# Fitting a helical minibinder to a schistosome glutathione transferase

The site on this glutathione transferase from Schistosomatidae mixes greasy helical surfaces with charged side chains and exposed loop backbone. A binder has to cover the hydrocarbon without stripping water from polar groups that it cannot then pair.

Target sequence: MHLKRNDPKPLIDPNRLTLIGFRFCPYVDRVRLILSYYKIDYDLINISLASKPEWFLEMYPTGKVPLLLLPNEQKLPESDEIIRHIDKLYGSETLLSHCGIEEFDKAKELITGISRPSYMITCMPEINLCDVSLYRAACNKINDAIKGPYFTGPELSLADLILFPHLHRFEVVMGRITAR

Starting binder, 74 residues in four helices: SFDLLYRLRRAIARYFGLADYSDRLVEAVIDQQDDRAPGDLTREEVVERQVRRARRILRELERDYGFDSRRLRD

Structure prediction before any mutation:
């Protein structure tokens, strides 16, 4: 269920983490993955991006998801900053240490080549074959950078959490939709 | 070929136990396309457009890039 314009603000427990998101947003999925990794309990509020609730825009005029609400009422935006914060607070930077900051930043750079073409291919109503070429070129760059089995080697890291939701969305959606 | 990229995706999906969520992702993409489609299309017409679109894109990726679309269906 996604809350929309004219839906009332749900009860937010100030003693819990609350993630405001959109169910199938790859940036929100980065946050959901690290919360799952550390087995952190949290409340999830999904909103419509096409018809955002007034209470959400009032509390956060930027209107972007994910937004993590901390128990001290601090608002933490931006998926890459949120996962670094969670990794630091709950894991002593363990997932960051598995890749290092340079490979984390490299993954963020590489995924920008994927995220827009993948979004245009999967989510927009028009077919644009230029975006298919851009997707292929970005996939080649990522494939060449993987050390295996994970992005920087044998251990899962923050770099993998940056990359996976965008790669998964395209590969699974395109394969599964053609099987229907 | 994107062998390392495919193996990376599968390794992470297995780590988090995400084998069964794929149909929910497809439904979310269809919902988003339905919201953005011209207002005279039924949901069934939106689905059929997305199927044709996906098939065209996968053929381009196989032919032009050596991408193995069969791995997307696993």

All structures and binding effects here came from a model, with nothing tested at the bench. Each mutant was built on the best design so far and compared with it. Residues are the binder's unless marked as the target's.

## Contacts around the target's 120s loop

The first mutant combined Gln50Met/Ala54Ser in helix 3. Gln50 had only grazed target Met124 and Ile177, while Ala54 lay against target Met174. Predicted binding was stronger, and both swaps were kept. Ser54 held the same contact and Met50 settled onto target Ile177. A greasier side chain plausibly suited that spot, though neither swap was tested alone.

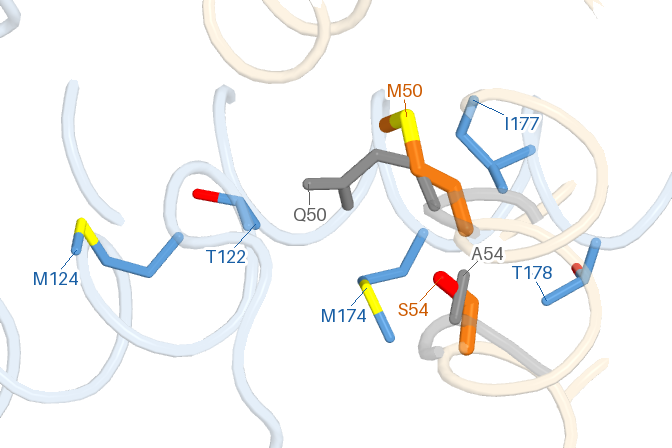
Gln50Met/Ala54Ser near target Met174 and Ile177, with old side chains gray, new ones orange and target residues blue. Only one of the repeated predictions is pictured each time, with dashes for its possible hydrogen bonds; the text counts only contacts that most of the models share.

Ile12Arg/Ile57Lys replaced one isoleucine resting on target Tyr150, Asp160 and Phe164, and another on target Ile121, Val132 and Met174. The mutant badly underperformed in silico and could not be placed reliably. Putting charges into two largely hydrophobic patches probably cost too much desolvation.

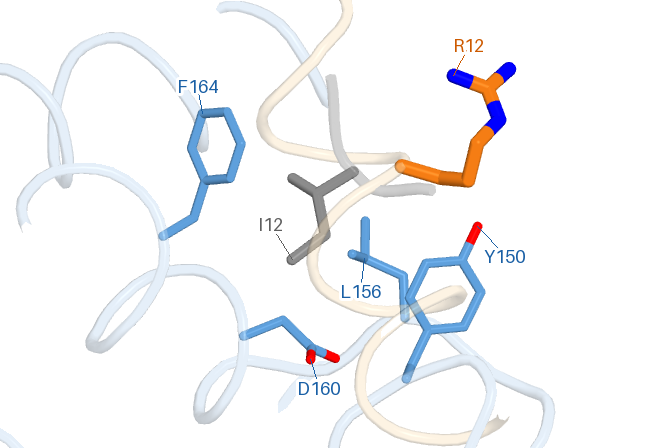
Ile12Arg laid onto the earlier pose, by target Tyr150, Asp160 and Phe164.

Gln33Asn shortened a side chain that hydrogen-bonded to the backbone of target Thr122 and touched target Cys123. Predicted binding was essentially unchanged, and Gln33 stayed. Asparagine made both contacts, so either amide apparently could reach.

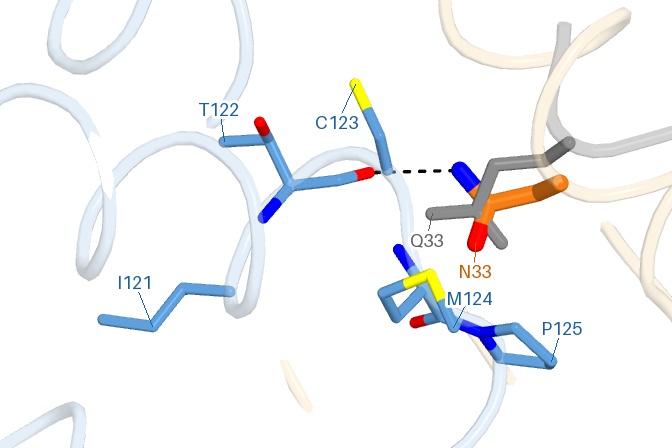
Gln33Asn beside target Thr122 and Cys123.

## Where helices 1 and 2 meet the target

Tyr21Leu/Ala28Tyr/Val29Glu altered helix 2. Tyr21 had hydrogen-bonded to target Asp29 and leaned on target His168, while Ala28 met target Phe24 and Val29 met target Val173. The combination was expected to reduce affinity. The binder adopted a different pose, with Leu21 and Tyr28 only brushing the target and Glu29 finding no stable partner. Losing the hydroxyl or charging a greasy contact may have contributed.

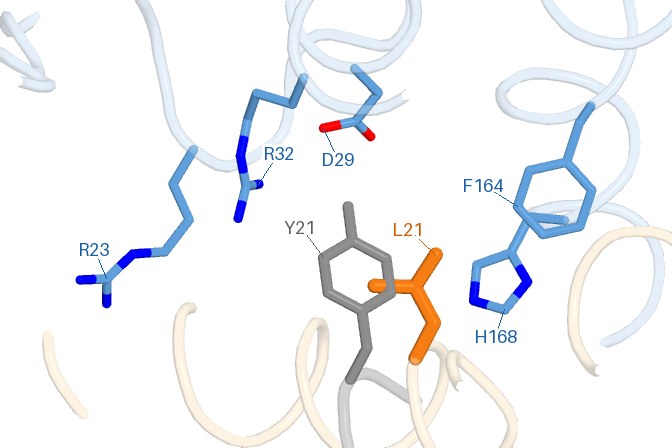
Tyr21Leu near target Asp29, Arg32 and His168.

Ala13Pro/Tyr21Gln/Asp23Glu changed the same tyrosine, along with Ala13, which sat on target Phe164, and Asp23, which formed a salt bridge with target Arg176. Predicted binding was far weaker, with no dependable pose. Proline lacks the backbone NH that a helix needs, making it a plausible but unproven culprit.

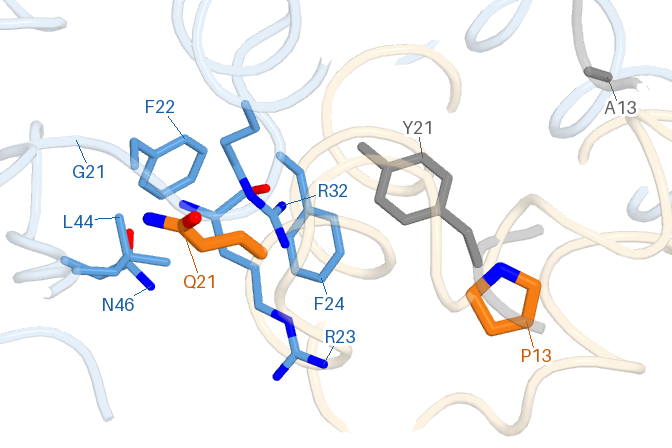
Tyr21Gln and Ala13Pro laid onto the earlier pose, with target Arg23, Phe24 and Arg32.

Phe16His changed a ring nestled among target Leu33, Ser36, Tyr37, Leu156 and Leu161. This single swap was expected to reduce affinity sharply, and the model found no convincing complex. The mostly greasy pocket probably could not satisfy histidine's polar nitrogens.

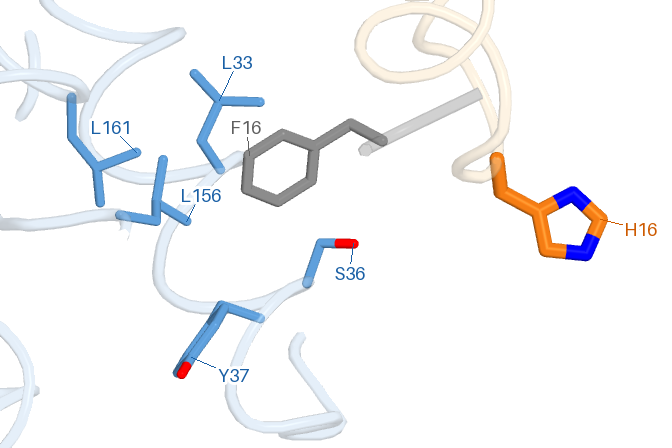
Phe16His laid onto the earlier pose, among target Leu33, Tyr37, Leu156 and Leu161.

## The face around target Val173 and Ile177

In Val26Tyr/Arg53Val/Arg73His, Val26 had covered target Val172, Arg176 and Ile177, and Arg73 had touched target Gly175. Arg53 had hydrogen-bonded to the backbone of target Ile121, Met124 and Pro125. The mutant underperformed in silico. The pose shifted, Tyr26 and Val53 lacked steady contacts, and His73 hardly reached the target. Valine cannot replace arginine's hydrogen bonds, which may explain part of the loss.

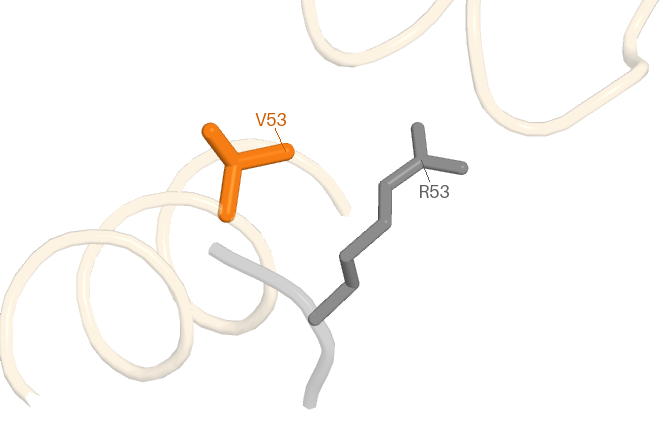
Arg53Val, with the old binder laid onto the new pose and no target residue near enough to draw.

Arg55Pro/Ile57Thr removed an arginine bonded to the backbone of target Thr178 and the isoleucine on target Ile121, Val132 and Met174. Predicted binding weakened. In a shifted pose, Pro55 held nothing and Thr57 lay on target Ile127. Proline may have distorted helix 3, and threonine, like lysine earlier, brought polarity to a greasy position.

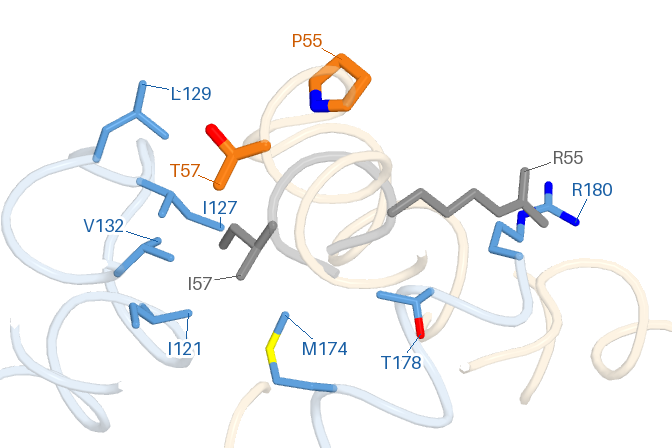
Ile57Thr and Arg55Pro with target Ile121, Ile127, Met174 and Thr178.

Met50Leu/Arg56Glu/Leu61Gln also changed helix 3. Met50 had rested on target Ile177, Arg56 had skimmed target Ile127 and Leu129, and Leu61 had lain against target Arg136 and Phe170. These swaps were expected to reduce affinity. The binder moved, leaving Leu50 and Glu56 without firm contacts and Gln61 by target Phe22 and Phe24. Disrupted hydrophobic packing was one possible cause.

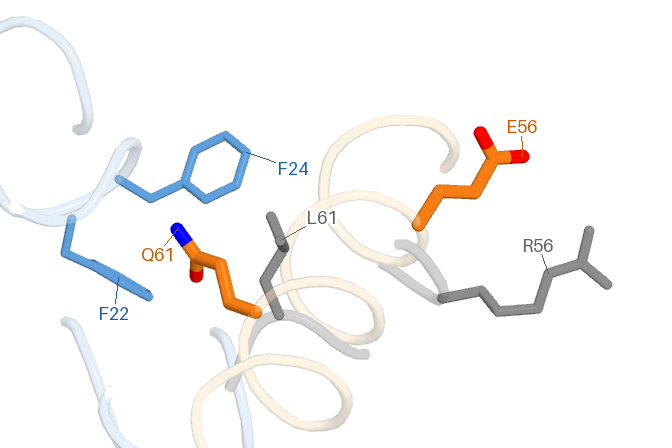
Leu61Gln and Arg56Glu near target Phe22 and Phe24, with the old binder laid onto the new pose.

Val29Trp enlarged the residue facing target Val173. It performed about the same in silico and was not kept. Tryptophan also reached target Phe24, Thr122 and Ile177, but Arg9 lost target His168 and Val26 lost target Ile177. The gains and losses may have cancelled.

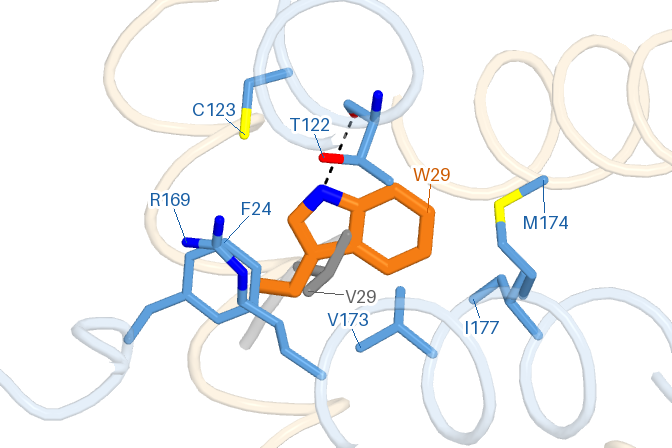
Val29Trp among target Phe24, Thr122, Val173 and Ile177.

## The rim of the interface

Leu4Lys/Leu18Arg/Ser22Asp introduced charges at three sites. Leu4 had touched target Ile146 and bonded through its backbone to target Asn143, while Leu18 had met target Phe164 and Ser22 target Val172. The mutant outperformed in silico and became the best design so far. Lys4 added hydrogen bonds to the backbone of target Asn143 and Ile146. Arg18 paired with target Asp29, despite the like charge of target Arg32 nearby, and Asp22 paired with target Arg23. Each charge had found a partner, which probably helped.

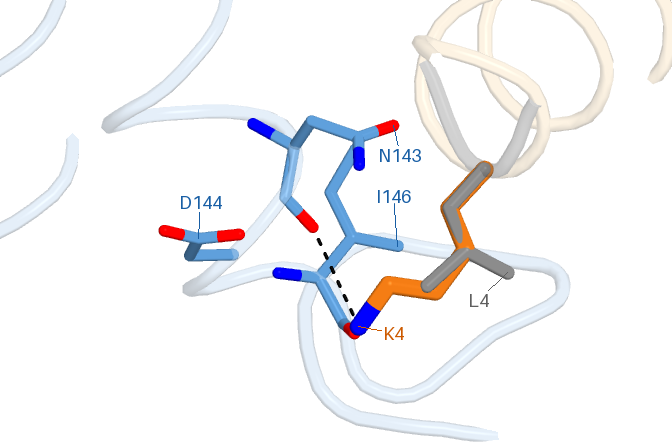
Leu4Lys beside target Asn143 and Ile146.

Leu5Val/Arg18Gln trimmed a leucine lying on target Cys139, Ile142, Asn143 and Leu167, and removed the arginine paired with target Asp29. Predicted binding held level, so neither swap was adopted. Val5 retained those contacts and added target Ile146, whereas Gln18 had no lasting partner. Unless valine compensated, the Arg18 salt bridge seemed to contribute little.

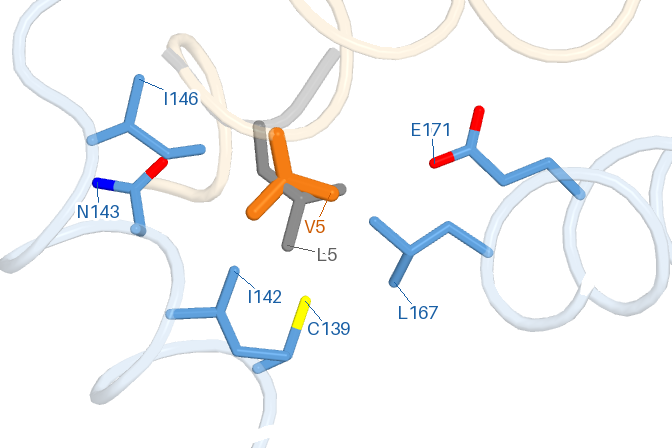
Leu5Val among target Cys139, Ile142, Ile146 and Leu167.

Arg36Tyr replaced a side chain that hydrogen-bonded to target Tyr119 and the backbone of target Cys123 while lying over target Met124 and Pro125. The swap was expected to enhance affinity and was carried forward. Tyr36 kept only the packing. An aromatic ring probably suited the methionine and proline surface better than a flexible, charged chain.

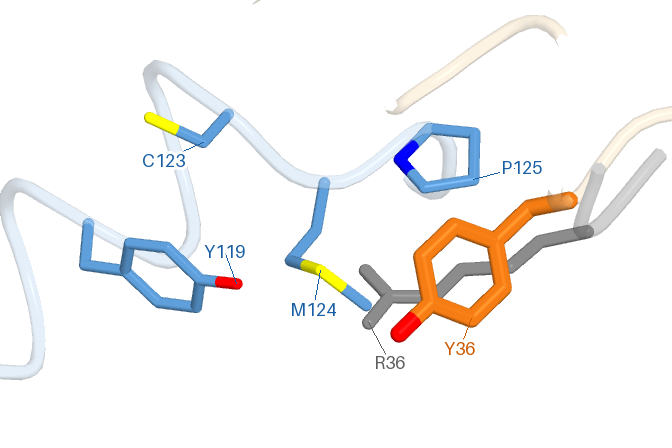
Arg36Tyr by target Tyr119, Met124 and Pro125.

## Helix 1 and its flanking contacts

Leu8Met/Val47Ala changed a leucine set against target Ile146, Tyr150 and Phe151, and a valine on target Arg180. Predicted binding was much weaker. Met8 kept its neighbours and added target Leu163, while Ala47 nearly lost touch with target Arg180. These modest differences did not explain so large a drop.

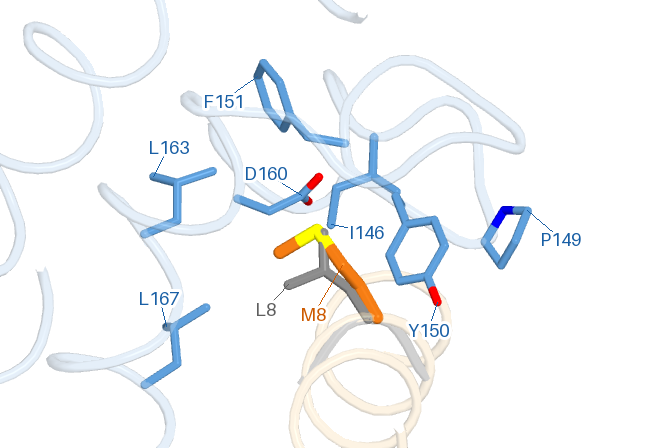
Leu8Met among target Ile146, Tyr150, Phe151 and Leu163.

Asp3Ser altered a residue only marginally in contact with target Asn143. It underperformed in silico, although Ser3 gained a backbone hydrogen bond to that asparagine. The contacts offered no explanation; perhaps aspartate's charge had stabilized the start of helix 1.

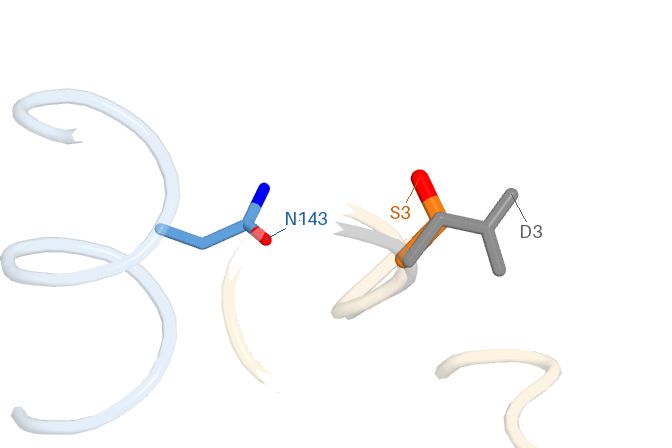
Asp3Ser beside target Asn143.

Tyr21Leu was then tried alone, at a stage when the tyrosine bonded to the backbone of target Arg23 and leaned on target Arg32. It was expected to reduce affinity. Leu21 lay on target His168 and Val172 instead. As with the earlier replacements here, the lost reach of tyrosine's ring and hydroxyl may have mattered.

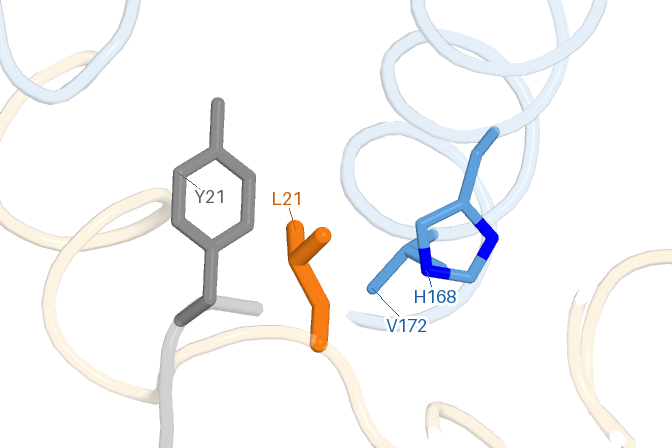
Tyr21Leu by target His168 and Val172, with the old binder laid onto the new pose.

Ala11Leu enlarged a residue touching target Tyr150. Predicted binding barely moved, and alanine was retained. Leucine also reached target Pro149, but that extra surface apparently added little.

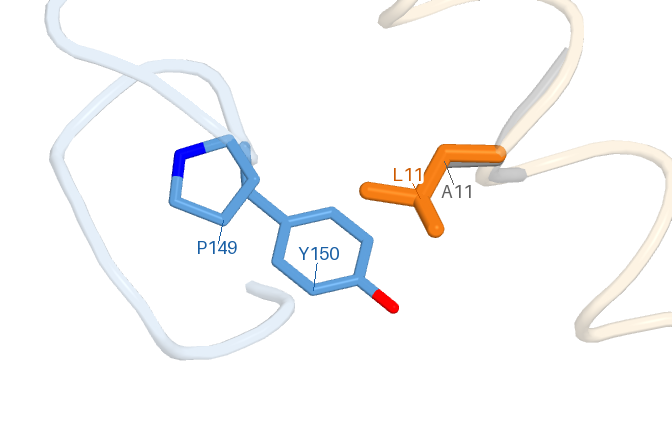
Ala11Leu against target Pro149 and Tyr150.

In Phe2Ala/Arg53Gly/Asp64Glu, Phe2 had covered target Arg136, Cys139 and Asn140. Arg53 had bonded to the backbone of target Met120, Ile121, Met124 and Pro125, and Asp64 had paired with target Arg136. The mutant underperformed severely in silico. Glu64 preserved the salt bridge, but Ala2 touched only target Asn143 and Gly53 merely grazed target Ile127. The two truncations were the likelier causes, though their shares were unresolved.

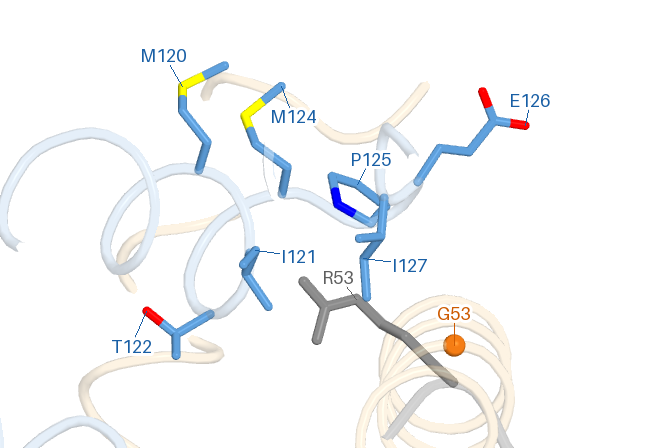
Arg53Gly beside the target loop around Met124 and Pro125.

## What the target wants

The best design overall carried Leu4Lys/Leu18Arg/Ser22Asp/Arg36Tyr/Gln50Met/Ala54Ser. It far outperformed the start in silico, with a confidently modelled interface.

Final binder: SFDKLYRLRRAIARYFGRADYDDRLVEAVIDQQDDYAPGDLTREEVVERMVRRSRRILRELERDYGFDSRRLRD

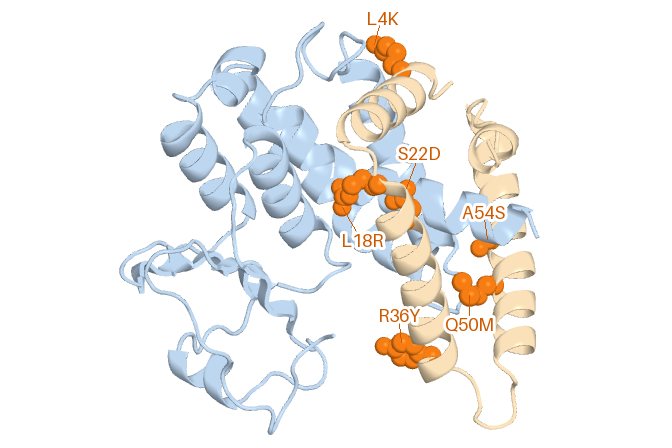
The final complex, with the target pale blue, the binder pale orange and changed side chains as orange spheres.

The predictions favored a hydrophobic centre. The clearest case was Phe16, in the pocket lined by target Leu33, Tyr37 and Leu161. Evidence from combined swaps also supported keeping Phe2, Leu8, Ile12, Ile57 and Leu61, with Met50 on target Ile177.

Around that centre, they favored tyrosine at position 36 over target Met124 and Pro125, tyrosine at 21, and aspartate at 3. Arg53 appeared valuable for gripping the target's loop backbone. Lys4, Arg18 and Asp22 helped as a set, though Arg18 looked replaceable and Asp22 ended up bonded to target His168 instead of target Arg23.

The predictions argued against polar groups in the greasy patches and, less directly, against proline within helices and truncation of Phe2 or Arg53. Added bulk at positions 11 and 29 made new contacts without any predicted gain in affinity.